A leucine on a β-strand of ThiS, a thiamine biosynthesis protein from Actinomycetota, lies where loops from both chains of an antibody Fv meet. ThiS is the target, and the Fv is the binder. All structures and binding effects described here are predicted by computation, not measured.

Target sequence: MQVIINGEARDVPPATTVADVVRSLTSAANGVAVAVNDQVVPRTGWADTAIGPDDRVDVLTAVQGG

Starting design: VH: QVQLQESGPGLVKPSETLSLTCTVSGGSIGSDAHLWGWIRQPPGKGLEWIGSIFESDFKVYNPSLKSRVTISVDTSKNQFSLKMNSMTAADTAVYYCARIKFLTPKSPGGGPQLFFDYWGQGTLVTVSS VL: QSALTQPPSVSGAPGQRVAISCTGSSAFIGGRDQVHWYQQLPRTAPKLLIYGSSKRPSGVPDRFSGSQSGTSASLVITGLQPEDEADYFCQSFAASNLRVVFGTGTKVTVL

Structure prediction before any mutation:
């Protein structure tokens, strides 16, 4: 299915969660904020929040690696 | 309706630490899934972003201030706070707290945006001996 | 040099149209819907006026409009009224380094 991650279209498997998306973008254990369709998703909800077709996911990492 | 109110001292001596608190009402920091930020404005000048926080572990600071700034959150009191050490006369300003919203453009090619949808009234902090 | 540049002042008579530019590098105004605008009435806090370059929050009159083209954004006030006399700031967010930047500010004077 196609989703928009950080402003760019990506194909992801069905039943992909916010936790899966975060894991694919960063290894940071802390300092990550996520929004789905302009709604921030708390860390405690990442594993239980599935993304759907054409969803917009933004992942911000406060620790800016080089 | 969300409202924000800054509190703290109006006068700080040079080299001391400023400590401000923003109290949120009409909403909850823990359940109102937004980011929170601090902005300042020297008298007669423009706006300068200080930093932003979400929960306890997402913190981003203006690089020009990062070495002296700490932002923290206390969800049990529905408050977030600013500490800024080594204050000088150049730090005299009105300090605002604000709520931050995400915006993602609907079409590909745009990155996420953050903007400030609710602001506190501001508190003047003067640095003087 | 500021990351977002605005004219220091603009003026107009009641009922006229004024426009305020906000110009930056592609790091700050490089994609679509990148610019937000705030109105600051004298001795008050800023208030969100336009977000996503062109969207109005509830309660903002339609005489305020915004647009973006290239690395420039514009705020337009039509039907200028005395209560529109204020400072106006643009703002963007550079997602690549997580920086929030404000424009230099524009004072609107109603003649």
């Amino acid at each position: 299915m196609q989703v928009i991650i950080n402003g760019e279209a990506r194909d992801v498997p069905p039943a992909t969660t916010v936790a899966d998306v975060v894991r694919s973008l960063t290894s940071a254990a802390n300092g990550v904020a996520v929004a789905v369709n302009d709604q921030v998703v708390p860390r405690t909800g990442w594993a239980d929040t599935a993304i759907g077709p054409d969803d917009r996911v933004d992942v911000l990492t406060a620790v800016q690696g080089g | 309706q969300v409202q924000l109110q800054e509190s703290g001292p109006g006068l700080v001596k040079p080299s001391e630490t400023l400590s401000l608190t923003c109290t949120v009402s009409g909403g909850s920091i823990g359940s109102d899934a937004h980011l929170w930020g601090w902005i300042r404005q020297p008298p007669g000048k423009g706006l300068e972003w200080i930093g932003s926080i979400f929960e306890s572990d997402f913190k981003v600071y203006n690089p020009s201030l990062k070495s002296r700034v700490t932002i923290s959150v206390d969800t049990s009191k529905n408050q977030f706070s600013l500490k800024m050490n080594s204050m000088t006369a150049a730090d005299t300003a009105v300090y605002y707290c604000a709520r931050i919203k995400f915006l993602t453009p609907k079409s590909p090619g745009g990155g996420p945006q953050l903007f400030f949808d609710y602001w506190g009234q501001g508190t003047l902090v003067t640095v003087s001996s | 040099q500021s990351a977002l540049t605005q004219p220091p002042s603009v003026s107009g008579a009641p009922g006229q149209r004024v426009a305020i530019s906000c110009t930056g590098s592609s790091a700050f105004i490089g994609g679509r819907d990148q610019v937000h605008w705030y109105q600051q009435l004298p001795r008050t806090a800023p208030k969100l006026l336009i977000y996503g370059s062109s969207k109005r929050p509830s309660g903002v009159p339609d005489r305020f409009s915004g647009s973006q083209s290239g690395t420039s954004a514009s705020l337009v006030i039509t039907g200028l009224q005395p209560e529109d006399e204020a400072d106006y700031f643009c703002q963007s967010f550079a997602a690549s380094n997580l920086r929030v930047v404000f424009g230099t500010g524009t004072k609107v004077t109603v003649l």

Binder residues carry H: for the heavy chain or L: for the light chain, target residues have no prefix, and numbering is sequential along each chain. The leucine, L60, initially touches H:F58, H:F102, L:F93 and L:L98. Nearby, CDR-H3 reaches the charged residues D38, R56 and D58. Each variant is made from, and compared with, the best design so far.

## Variant 1

H:T104→W + H:P105→E replaces a threonine that lies against R56 and hydrogen-bonds to D38 and D58, and a proline that grazes R56. Predicted binding is weaker. No reliable bound arrangement emerges, possibly because tryptophan is too bulky for this polar patch or glutamate is repelled by its aspartates.

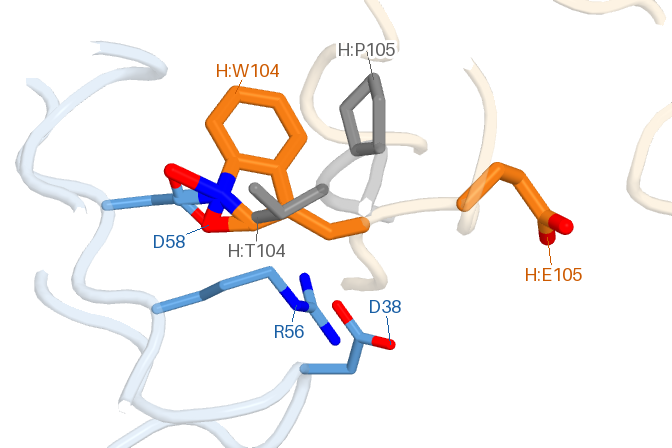
H:T104→W + H:P105→E, with old side chains in gray, new ones in orange, and target residues D38, R56 and D58 in blue. Throughout, dashed lines are the polar contacts of just the one model drawn; the text goes by what most predictions agree on, which may be fewer bonds.

## Variant 2

In H:A33→M + H:F58→Y, the original alanine only brushes V40, while the phenylalanine rests on G31, V32, A33, L60, T61 and A62. The modelled interaction gets much weaker, and the binder cannot be placed with confidence. Burying a tyrosine hydroxyl on this largely nonpolar surface may be costly, though the larger methionine could also interfere.

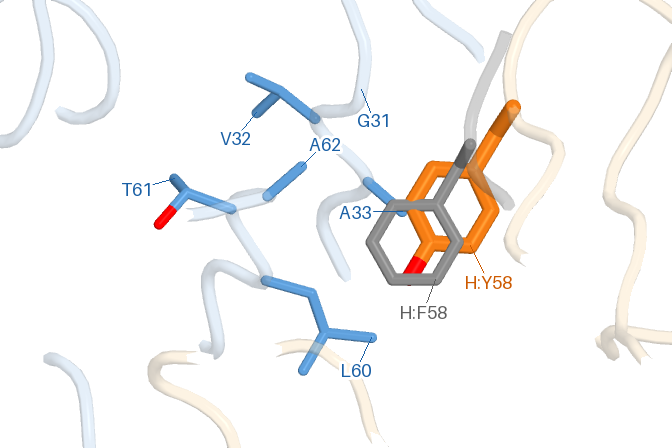
H:F58→Y with target residues G31, V32, A33, L60, T61 and A62.

## Variant 3

H:D57→R + H:F58→Y pairs the same ring substitution with replacement of an aspartate that touches N30 and shares a backbone hydrogen bond with G31. Predicted binding is reduced, and the complex is again uncertain. Suspicion falls on the recurring tyrosine, although neither variant isolates it.

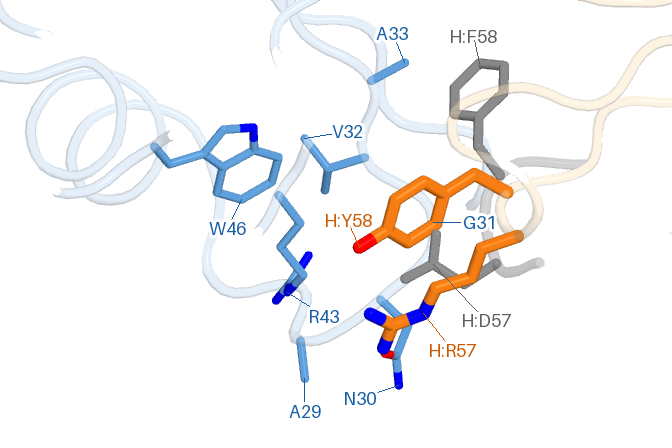
H:D57→R + H:F58→Y, overlaid on the earlier design's pose, with target residues including N30, G31, V32 and A33.

## Variant 4

H:F58→E + H:L103→Y exchanges the ring between G31 and L60 for a carboxylate and enlarges a leucine that skims D38. The pair is predicted to be deleterious. No dependable geometry results, but a charge seems poorly suited to the ring's place, where it would shed water without an obvious partner.

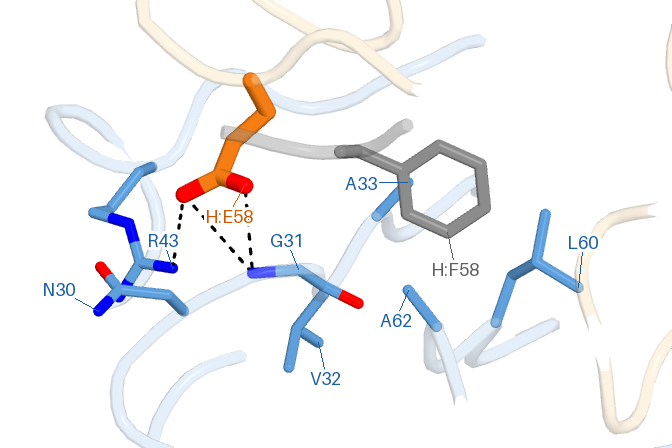
H:F58→E with target residues including G31, V32, A33, L60 and A62.

## Variant 5

H:F102→M + H:G109→E alters a ring seated on A35, D58 and L60, and a glycine whose backbone hydrogen-bonds to that of G7. Predicted binding is stronger, and both mutations are carried forward.

Methionine keeps the ring's partners, while glutamate makes no lasting contact. Elsewhere, H:F54 reaches A33, H:P105 reaches N6, and H:T104 gains a hydrogen bond to R56. The flexible methionine may let the interface settle more closely, but its contribution cannot be separated from the glutamate's.

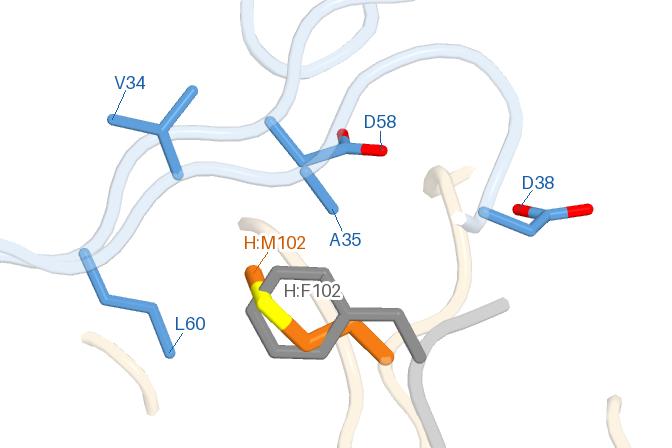
H:F102→M with target residues V34, A35, D38, D58 and L60.

## Variant 6

H:T104→E + L:L98→Q changes the threonine now hydrogen-bonded to R56 and D58, and a leucine resting on A62. Predicted binding is sharply reduced.

Glutamate forms a salt bridge with R56 but also sits near D58, while glutamine touches L60 and hydrogen-bonds to the T61 backbone. Repulsion from D58 and the cost of burying polar groups plausibly outweigh the new bonds. A salt bridge has to be judged together with its neighbors.

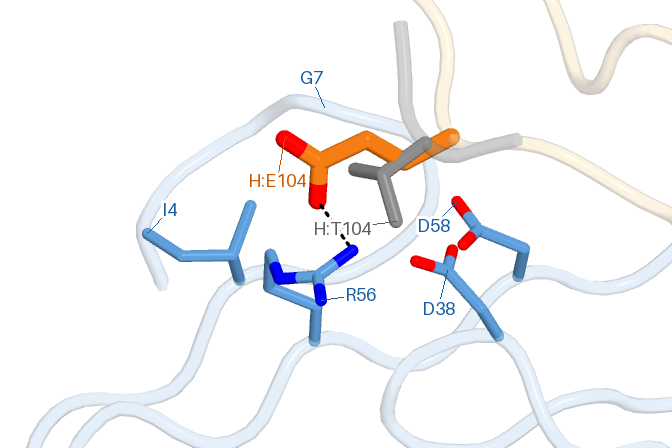
H:T104→E with target residues including D38, R56 and D58.

## Variant 7

H:D57→M + H:M102→H replaces an aspartate now only loosely touching N30 and G31, and the methionine on A35, D58 and L60. The modelled interaction gets far weaker, leaving no trustworthy placement. Histidine is rigid and polar, and may be a poor match for A35 and L60.

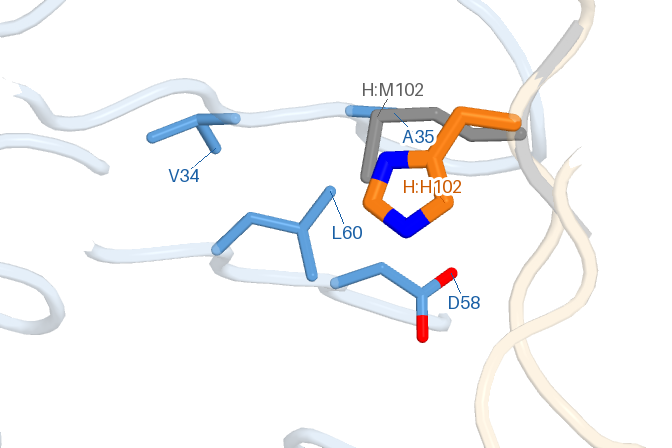
H:M102→H, overlaid on the earlier design's pose, with target residues V34, A35, D58 and L60.

## Variant 8

H:F58→V + L:L98→N shrinks the side chain spanning G31 to A33 and L60 to A62, and swaps the leucine on A62 for an amide. Predicted binding is weaker. Valine reaches only G31, while asparagine touches A62 and V63 and hydrogen-bonds to the backbone of T61 and V63. These bonds apparently cannot replace the lost nonpolar coverage.

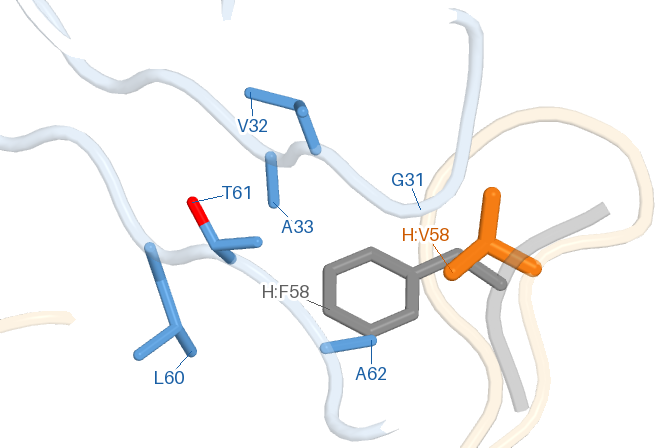
H:F58→V with target residues G31, V32, A33, L60, T61 and A62.

## Variant 9

H:D32→G + H:M102→A trims an aspartate with no stable target partner and the methionine covering A35, D58 and L60. This is predicted to be strongly deleterious, and the binding mode becomes unclear. Alanine probably leaves a gap in the interface, while glycine may loosen CDR-H1.

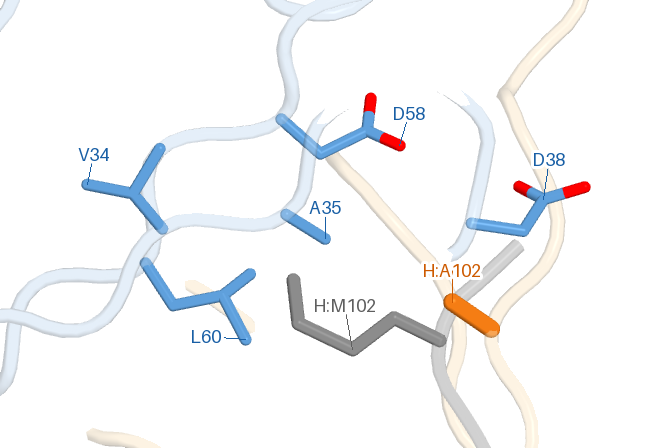
H:M102→A with target residues V34, A35, D38, D58 and L60.

## Variant 10

H:P105→A + L:S96→N replaces a proline lying against N6 and G7 and a serine that grazes Q64. The modelled interaction gets stronger, making this the best design so far.

The alanine backbone hydrogen-bonds to D58, while asparagine has no persistent contact. The loop's contacts shift: H:M102 trades D58 for V40, H:L103 meets D38, H:T104 gains A35 but loses its hydrogen bond to D58, and H:P112 leaves N6. Proline lacks a backbone NH, so supplying this donor is a likely, though unisolated, explanation.

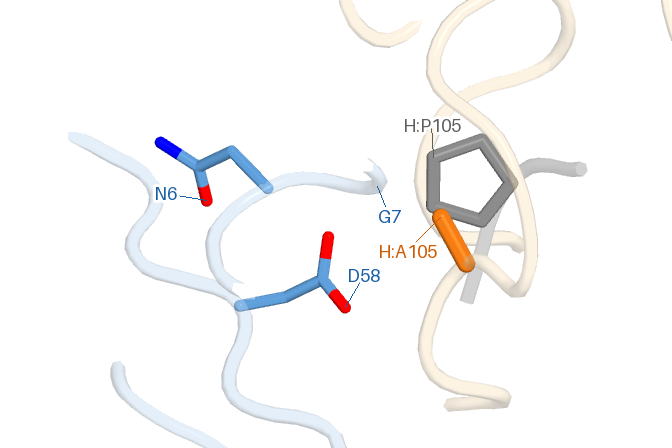
H:P105→A with target residues N6, G7 and D58.

## Variant 11

H:E55→L + H:P112→N changes a glutamate touching P42 and a proline set against D58 and L60. Predicted binding is much weaker. Without a reliable complex the cause is unclear, but leucine removes hydrogen-bonding capacity and asparagine may bring an unsatisfied polar group beside L60.

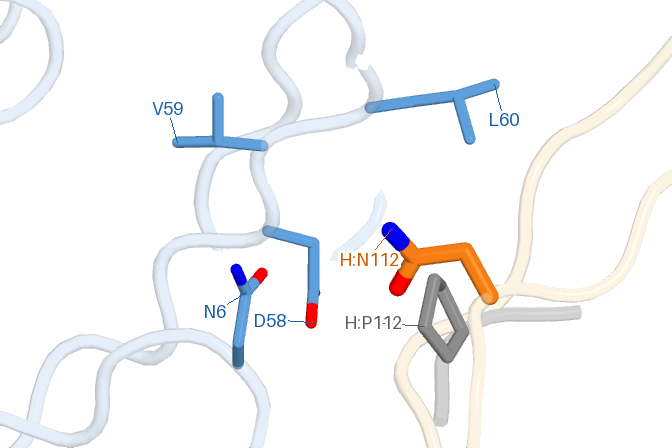
H:P112→N with target residues N6, D58, V59 and L60.

## Variant 12

H:A105→V + H:P112→K enlarges both the alanine bonded to D58 and the proline on D58 and L60. Predicted binding is greatly reduced, and no convincing bound structure appears. Although lysine could in principle pair with D58, the loop may lack room for it or for a branched valine.

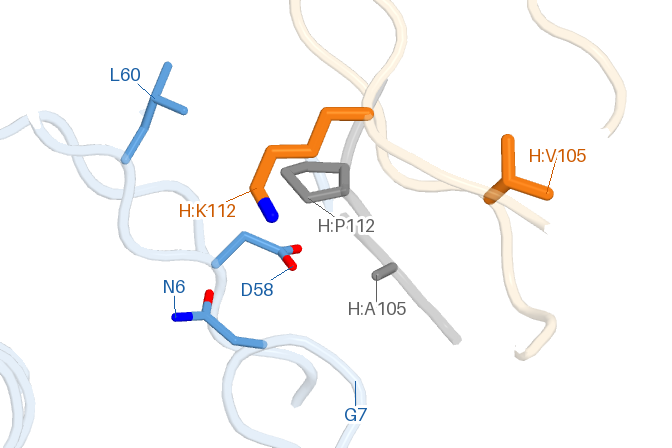
H:A105→V + H:P112→K with target residues N6, G7, D58 and L60.

## Variant 13

H:E55→G + L:V100→T removes the side chain on P42 and alters a valine without regular target contact. The modelled interaction gets much weaker.

Neither new residue holds the target. H:F54 and H:M102 lose V40, which H:L35 now touches, and H:D57 loses N30. The glutamate may help position CDR-H2, though an indirect effect of the light-chain mutation is also possible.

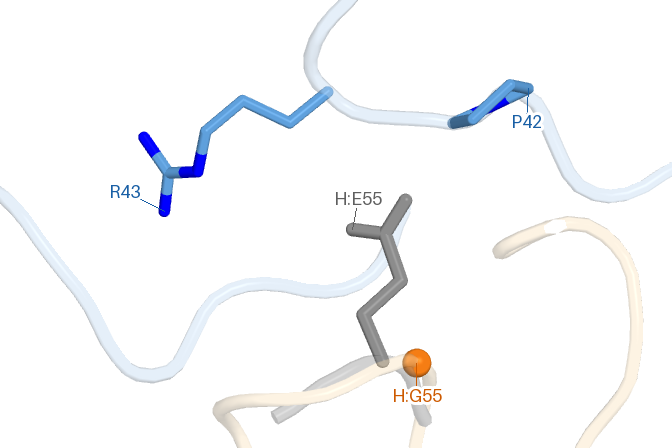
H:E55→G with target residues P42 and R43.

## Variant 14

H:K59→R + L:A95→D concerns residues in glancing contact with A62 and L60, respectively. The combination is predicted to be deleterious.

Arginine makes a backbone hydrogen bond to Q64, and aspartate finds no steady partner. H:L114 gains L60 and L:L98 gains T61, but L:F93 leaves L60 and H:P108 leaves G7. A new charge near L60 may unsettle the nonpolar packing there.

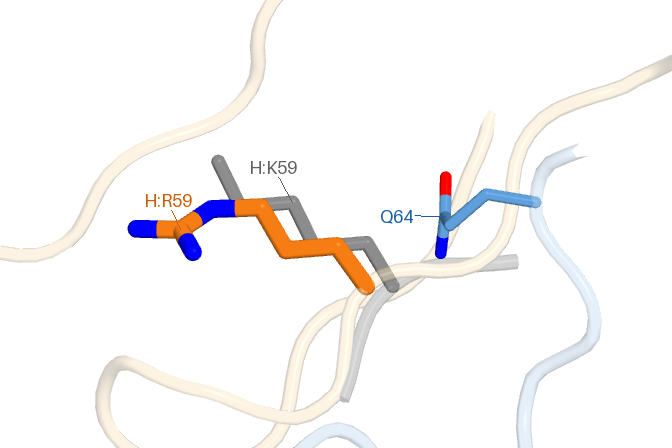
H:K59→R with target residue Q64.

## Variant 15

H:K106→R + H:P112→A replaces a lysine that brushes G7 and R56, and the proline on D58 and L60. Predicted binding is improved, and both mutations are kept.

Arginine forms a salt bridge with D38 despite lying near R56. Alanine still touches D58, and H:M102 regains its own contact there. The salt bridge may outweigh the repulsion, the small alanine may ease the fit, or both may contribute.

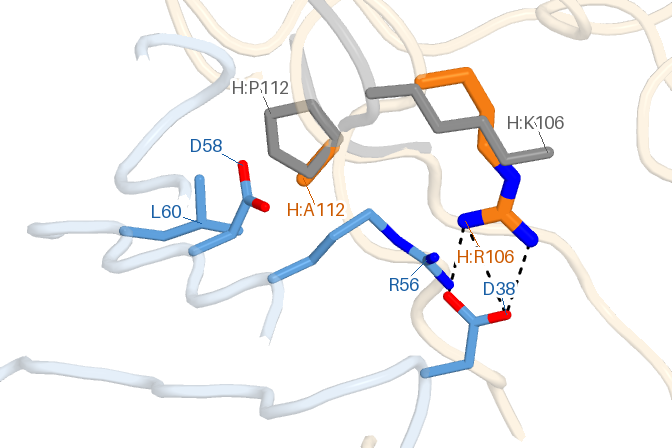
H:K106→R + H:P112→A with target residues D38, R56, D58 and L60.

## Variant 16

H:A33→L + H:A105→L enlarges two alanines, the first now resting on V40 and P42, the second bonded through its backbone to D58. Predicted binding is far weaker.

H:L33 retains only P42, and the backbone bond of H:L105 goes to R56 instead. Although L:L98 gains A62, H:F58 loses T61, H:V60 loses A62, and H:E55 loses a hydrogen bond to the R43 backbone. The added bulk seems to push the surfaces out of register.

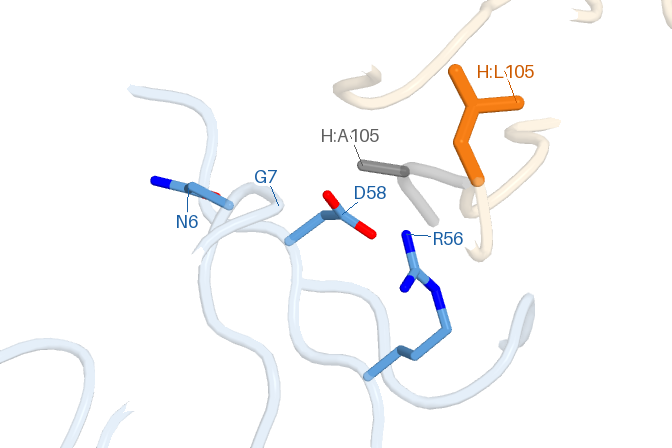
H:A105→L with target residues N6, G7, R56 and D58.

## Variant 17

H:A33→G + H:F115→L removes the methyl group on V40 and P42 and changes a ring with no sustained target contact. Predicted binding is essentially unchanged, and the mutations are not kept. Glycine only skims V40 and leucine makes no steady contact, suggesting that the methyl group contributes little.

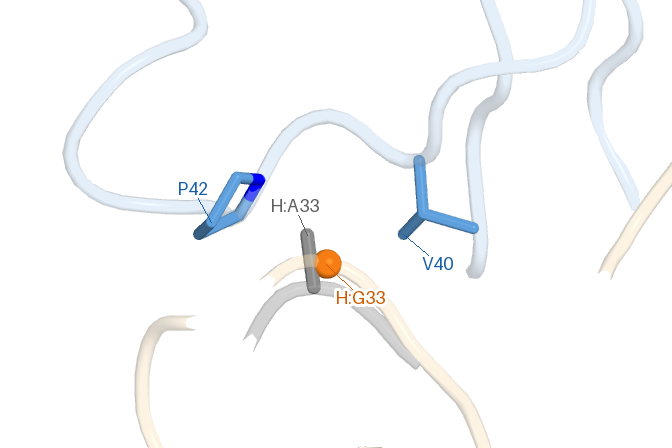
H:A33→G with target residues V40 and P42.

## The resulting design

The best design overall carries H:F102→M + H:P105→A + H:K106→R + H:G109→E + H:P112→A + L:S96→N. Its predicted binding is much stronger than that of the starting design, and its interface is modelled with confidence.

Final sequence: VH: QVQLQESGPGLVKPSETLSLTCTVSGGSIGSDAHLWGWIRQPPGKGLEWIGSIFESDFKVYNPSLKSRVTISVDTSKNQFSLKMNSMTAADTAVYYCARIKMLTARSPEGGAQLFFDYWGQGTLVTVSS VL: QSALTQPPSVSGAPGQRVAISCTGSSAFIGGRDQVHWYQQLPRTAPKLLIYGSSKRPSGVPDRFSGSQSGTSASLVITGLQPEDEADYFCQSFAANNLRVVFGTGTKVTVL

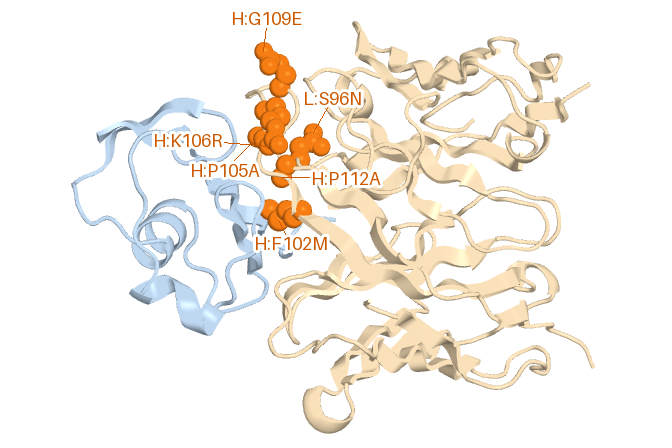
The final complex, with the target in pale blue, the binder in pale orange, and side chains that differ from the start as orange spheres.

## What ThiS asks of a binder

Because the mutations come in pairs, preferences at single positions are inferences. The predictions favor nonpolar coverage around L60: phenylalanine at H:58 and methionine at H:102, supported by L:F93 and L:L98, with H:F54 on A33 and V40. Variants with much smaller or more polar residues at H:58 or H:102 all have weaker predicted binding.

At the charged patch of D38, R56 and D58, the predictions favor a compact, neutral threonine at H:104, alanine at H:105 offering its backbone to D58, arginine at H:106 reaching D38, and a small residue at H:112. Near P42 and R43, they favor glutamate at H:55 and alanine or glycine at H:33. They disfavor extra bulk at H:33, H:104, H:105 and H:112, a carboxylate beside D58, and hydrogen bonds gained at the expense of the nonpolar packing around L60.